# Antibody Fv variants against a heavy metal transport/detoxification protein

Target, a heavy metal transport/detoxification protein (residues given without a prefix): MSTTHTYRVTGMTCGHCVGAVTREVSALEPVTDVQVELETGDVTVRSTRELTHDEIAAAIDEAGYELVS

Starting Fv, numbered sequentially along its heavy (H:) and light (L:) chains: VH: EVQLVQSGAEVKKPGSSVKVSCKASGYTLSDYGISWVRQAPGQGLEWMGEIMLILDAIYYAQKFQGRVTITADESTSTAYMELSSLRSEDTAVYYCARLDYSDFAFDYWGQGTLVTVSS VL: NFMLTQPHSVSESPGKTVTISCTRSSGSIRAGPVQWYQQRPGSAPTTVIYRGNERPSGVPDRFSGSIDSSSNSASLTISGLKTEDEADYYCQSDGAKSVYIVFGGGTKLTVL

Every structure and effect on binding reported here came from computation rather than experiment.

## CDR-H3 and neighbouring loops, from Thr13 to Arg23

Together, H:S102T, H:F104Q and L:G32V seemed to enhance predicted affinity over the starting design. In CDR-H3, H:Ser102 had only grazed Arg23 and Ala63, whereas threonine hydrogen-bonded to Arg23. H:Gln104 traded the phenylalanine's packing against Cys14, His16 and Cys17 for a hydrogen bond to Tyr65. In CDR-L1, L:Val32 just reached Thr13 and Cys14, and the L:Ala31 backbone bonded to Thr13. No mutation could be credited alone, and the triple mutant became the current lead.

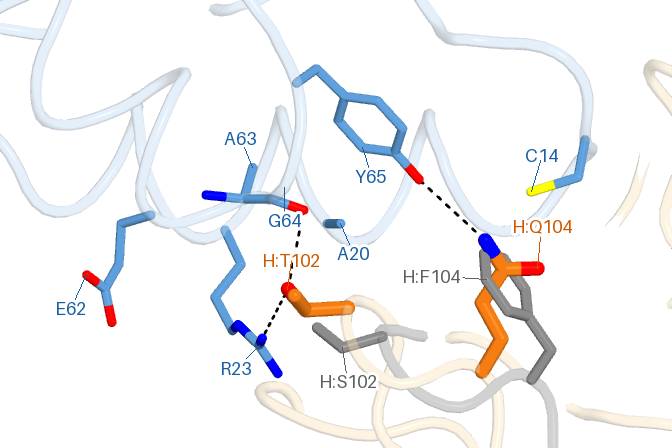
H:F104Q and H:S102T near Cys14, Arg23, Ala63 and Tyr65, with old side chains in gray, new ones in orange and target residues in blue. Throughout, dashed lines are the polar contacts of just the one model drawn; the text follows the consensus of the predictions, so the two can differ.

The H:D31A/L:D94R mutant probably bound less strongly than the current lead, according to the model, and was set aside. H:Ala31 kept the backbone hydrogen bond to Arg23 but lost the aspartate's packing. In CDR-L3, L:Arg94 gave up the aspartate's hydrogen bond to His16 and met Thr13 and Cys14 instead. Removing an acidic partner of His16 may have been costly, although that change was not isolated.

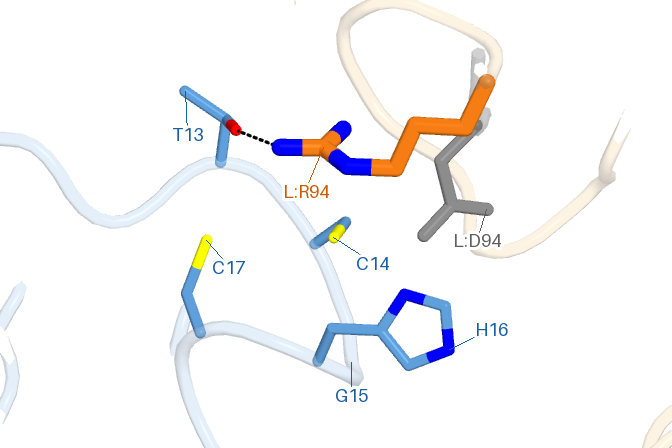
L:D94R beside target residues Thr13 to Cys17.

Computed against the current lead, H:Y101W was strongly negative for binding. The tyrosine in CDR-H3 had lain against His16, Gly19 and Ala20, where small residues let a ring approach the target helix closely. The larger indole may not have fitted, but the mutant could not be placed reliably enough to tell.

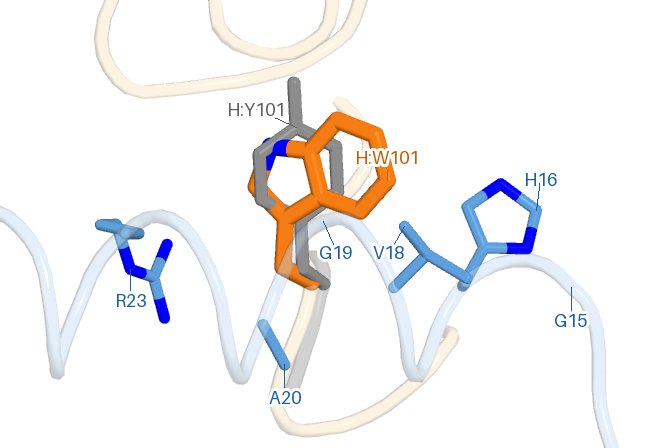
H:Y101W superimposed on the earlier design's pose, with His16, Gly19 and Ala20.

## CDR-H2 and the target helix

H:I54A seemed to diminish predicted affinity sharply. The isoleucine had packed against Thr22 and Arg23, and a lone methyl group would presumably leave much of that surface uncovered. The model gave no dependable arrangement for the alanine mutant.

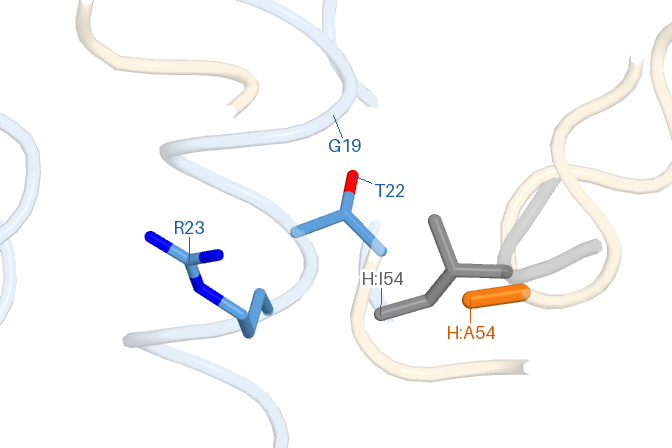
H:I54A overlaid on the earlier design's pose, with Gly19, Thr22 and Arg23.

The H:L55I/L:A31D mutant was predicted to bind more strongly and became the current lead. H:Ile55 covered Val18 and Thr22 as leucine had, and L:Asp31 retained the backbone hydrogen bond to Thr13. Elsewhere, L:Lys97 gained packing against Thr13, while H:Gln104 lost its bond to Tyr65. The β-branched isoleucine may have suited the helix better, but such similar contacts did not clearly explain the gain or assign it to either mutation.

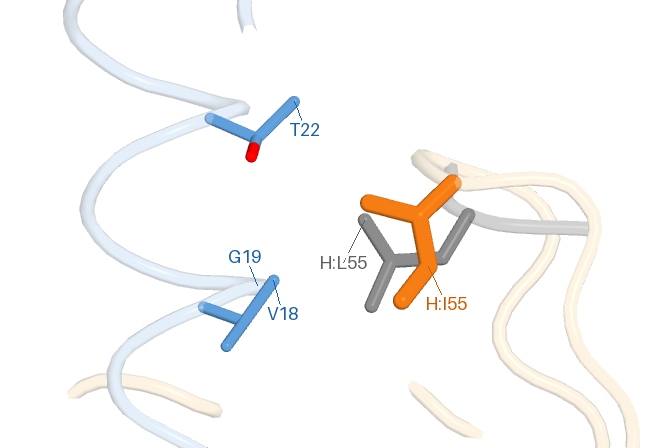
H:L55I beside Val18, Gly19 and Thr22.

Relative to the current lead, the computed effect of H:Y32T, H:E50R and L:D31I was strongly negative for binding. H:Glu50 had packed against and hydrogen-bonded to His16, H:Tyr32 had brushed Arg23, and the L:Asp31 backbone had bonded to Thr13. Replacing an acid beside His16 with a long cation was a plausible cause, but no trustworthy complex emerged to support it.

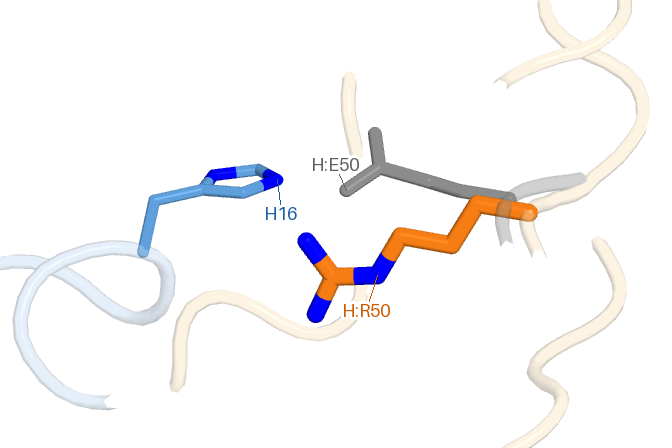
H:E50R placed on the earlier design's pose, beside His16.

Combining H:I55M, L:D94T and L:I101Y appeared to lower modelled affinity greatly. H:Ile55 had covered Val18 and Thr22, while L:Asp94 and L:Ile101 had given His16 a hydrogen bond and a nonpolar contact, respectively. Losing the carboxylate while adding a bulky ring may have disrupted the histidine's surroundings, though the mutant's binding geometry remained uncertain.

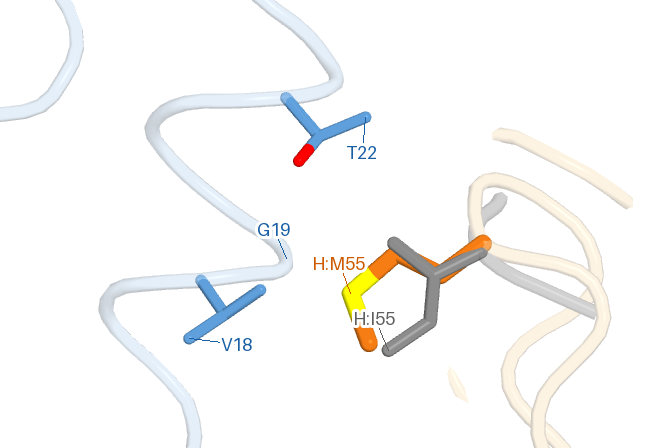
H:I55M with Val18, Gly19 and Thr22.

## CDR-H3 and CDR-L3 along the Thr13 loop and adjoining helix

The H:Y32H/H:Q104K/L:S98N mutant probably bound about as strongly as the current lead, by the model's estimate, and was not kept. H:Lys104 preserved the glutamine's packing against Cys14, added packing against His16 and hydrogen-bonded to Tyr65. H:His32 stayed at the fringe of Arg23, and L:Asn98 kept the main-chain bond to Gly15. Lost packing between L:Lys97 and Thr13 may have offset the additions.

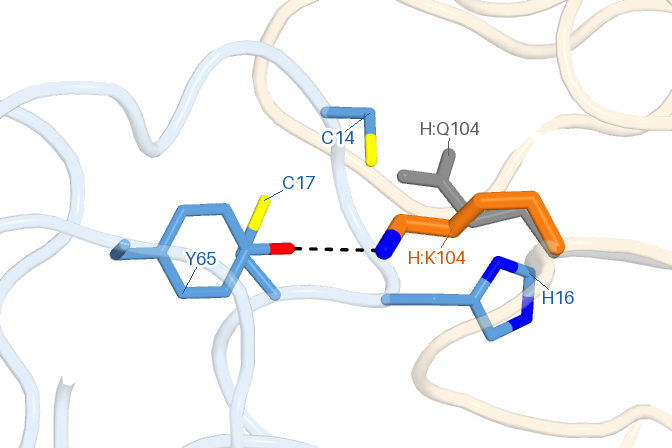
H:Q104K near Cys14, His16, Cys17 and Tyr65.

Computed against the current lead, L:D31S with L:V99E was negative for binding. L:Ser31 maintained the backbone bond to Thr13, but L:Glu99 made no lasting contact where valine had rested against Gly15 and His16. L:Lys97 also lost its Thr13 packing and its bond to the Leu38 backbone. A carboxylate is costly to bury and was probably ill suited to the valine's place.

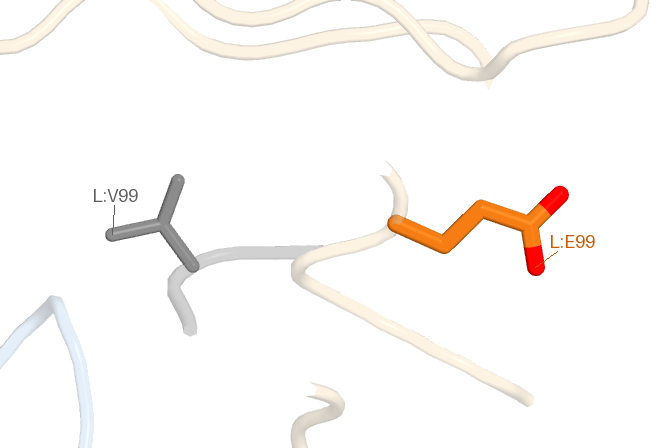
L:V99E with the old binder superimposed on the new pose and no target residue near enough to draw.

H:T102G seemed to leave predicted affinity intact. Glycine lost the threonine's hydrogen bond to Arg23 and only skimmed Ala20 and Arg23. That bond therefore appeared to contribute little, perhaps because water could replace it. The current lead kept threonine.

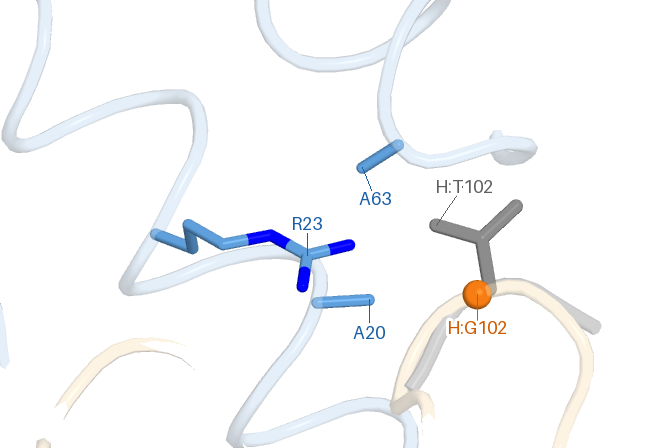
H:T102G near Ala20, Arg23 and Ala63.

The H:Y101F/H:Q104H mutant was expected to bind about as strongly as the current lead and was not adopted. Phenylalanine reproduced the tyrosine's packing against His16, Gly19 and Ala20, suggesting that the six-membered ring mattered more than the hydroxyl. H:His104 replaced the glutamine's Cys14 packing with marginal contacts to Cys14, His16 and Tyr65.

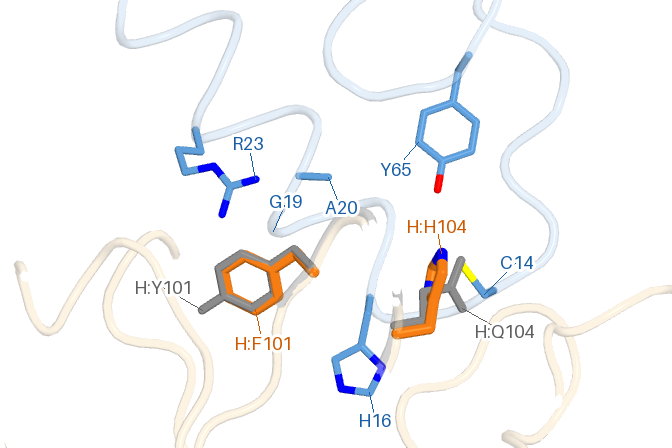
H:Y101F and H:Q104H with Cys14, His16, Gly19, Ala20 and Tyr65.

For L:K97S, the computed outcome was flat for binding, and lysine was retained. The lysine had packed against Thr13 and Leu38 and hydrogen-bonded to both backbones, whereas serine scarcely reached Leu38. The bond from L:Ser98 to Gly15 also disappeared, but a new main-chain bond between L:Ala96 and Cys14 may have compensated.

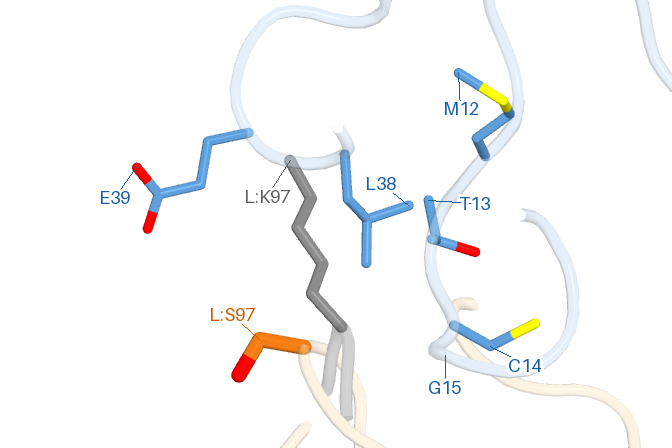
L:K97S near Thr13, Cys14, Leu38 and Glu39.

H:T102E appeared to leave modelled affinity unchanged and was not carried forward. Glutamate replaced the hydrogen bond to Arg23 with a salt bridge and packed against Ala20, but it also lay close to Glu24. Repulsion between the two acids may have cancelled the benefit of the ion pair.

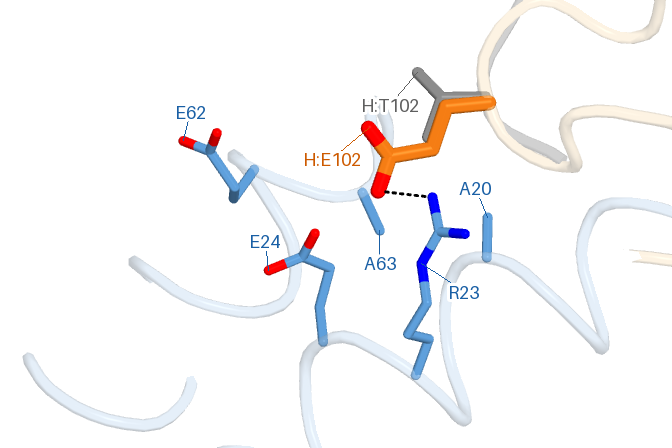
H:T102E beside Ala20, Arg23 and Glu24.

## The loops surrounding Gly15 and His16

The L:V99S mutant was predicted to bind less strongly than the current lead. Serine made only glancing contact with Gly15 and His16, where valine had packed, and H:Gln104 exchanged its Cys14 packing for a bond to Tyr65. Consistent with the earlier glutamate mutant, this single change suggested that the start of the helix needed nonpolar cover here.

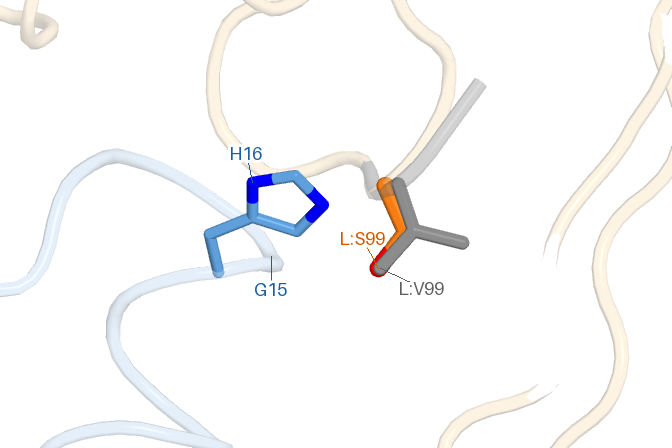
L:V99S beside Gly15 and His16.

Computed against the current lead, L:D94E was neutral for binding, so aspartate stayed. Glutamate kept the hydrogen bond to His16, packed against that residue and reached the Gly15 backbone. The shared carboxylate, absent from the arginine and threonine mutants, seemed more important than side-chain length.

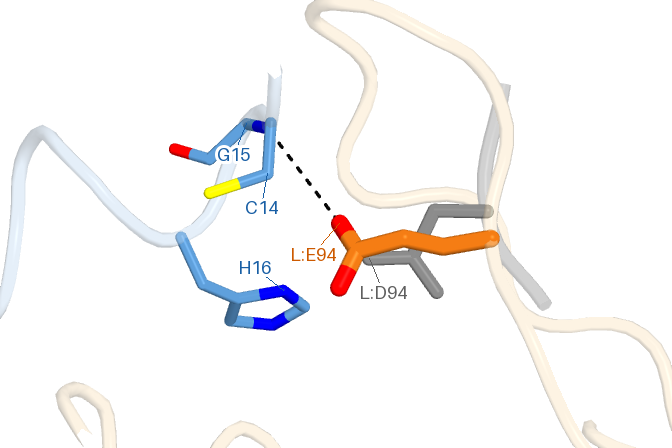
L:D94E with Cys14, Gly15 and His16.

L:S98Y seemed to enhance predicted affinity, and this mutant became the current lead. The tyrosine itself only brushed Cys14 and Gly15, and the serine's main-chain bond to Gly15 was lost. However, L:Asp94 gained hydrogen bonds to the backbone of Gly15 and His16, and L:Val32 packed against Cys14. The benefit was therefore probably indirect, arising from a better seating of the light-chain loops.

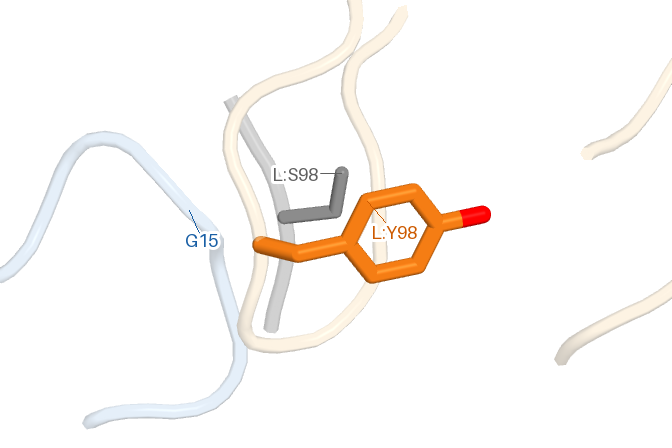
L:S98Y near Gly15.

The H:L99Q mutant probably bound far less strongly than the current lead, according to the model. Glutamine packed against His16 as the CDR-H3 leucine had, and added a hydrogen bond to it. Meanwhile, L:Asp94 lost its bonds to the Gly15 and His16 backbone, and L:Lys97 lost its main-chain bond to Thr13. An amide in this nonpolar position may have disturbed more than its one bond repaid.

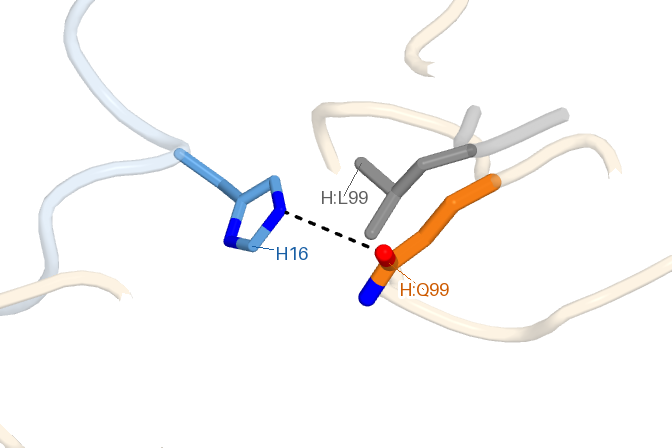
H:L99Q beside His16.

The computed outcome for H:I54F, H:L99F and H:D103K together was strongly negative for binding. H:Phe54 lay against Gly19 and Thr22, giving up the isoleucine's Arg23 contact, while H:Phe99 still packed against His16. Neither H:Asp103 nor its replacement touched the target consistently. The rings may have fitted poorly where aliphatic side chains had sat, but the contacts did not single out a cause.

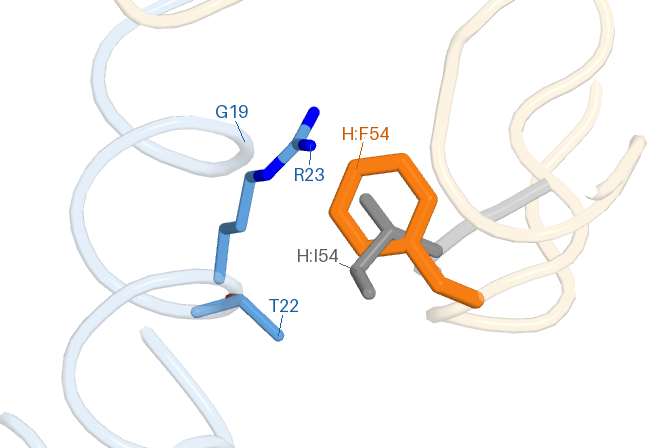
H:I54F with Gly19, Thr22 and Arg23.

## The interface as a whole

The best design overall carried H:L55I, H:S102T, H:F104Q, L:A31D, L:G32V and L:S98Y. It was predicted to bind far better than the starting Fv, and its interface was modelled with moderate confidence.

Its sequence was: VH: EVQLVQSGAEVKKPGSSVKVSCKASGYTLSDYGISWVRQAPGQGLEWMGEIMLIIDAIYYAQKFQGRVTITADESTSTAYMELSSLRSEDTAVYYCARLDYTDQAFDYWGQGTLVTVSS VL: NFMLTQPHSVSESPGKTVTISCTRSSGSIRDVPVQWYQQRPGSAPTTVIYRGNERPSGVPDRFSGSIDSSSNSASLTISGLKTEDEADYYCQSDGAKYVYIVFGGGTKLTVL

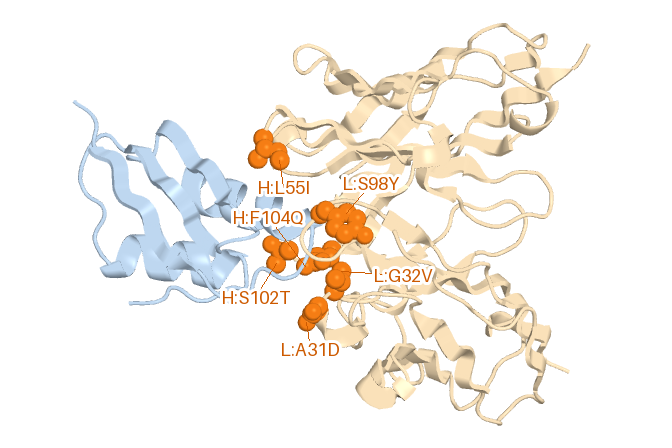
The final complex, with the target in pale blue, the binder in pale orange and side chains that differ from the start as orange spheres.

Above all, the predictions favored enclosing His16 with two kinds of side chain: acids at H:Glu50 and L:Asp94, where glutamate also served, and nonpolar groups at H:Met52, H:Leu99, L:Val99 and L:Ile101. Further along the helix, they favored tyrosine or phenylalanine at H:101 over Gly19 and Ala20, and branched aliphatic residues at H:54 and H:55 against Val18, Thr22 and Arg23. The Thr13 loop was held by light-chain backbone bonds and packing, and tyrosine was preferred to serine at nearby L:98.

H:102, H:104 and L:97 tolerated substitution, and extra polar contacts to Arg23 or Tyr65 did not reliably improve predicted binding. The predictions argued against polar residues at H:99 or L:99, alanine at H:54 and tryptophan at H:101. On the weaker evidence of combined mutations, they also disfavored removing either acid beside His16.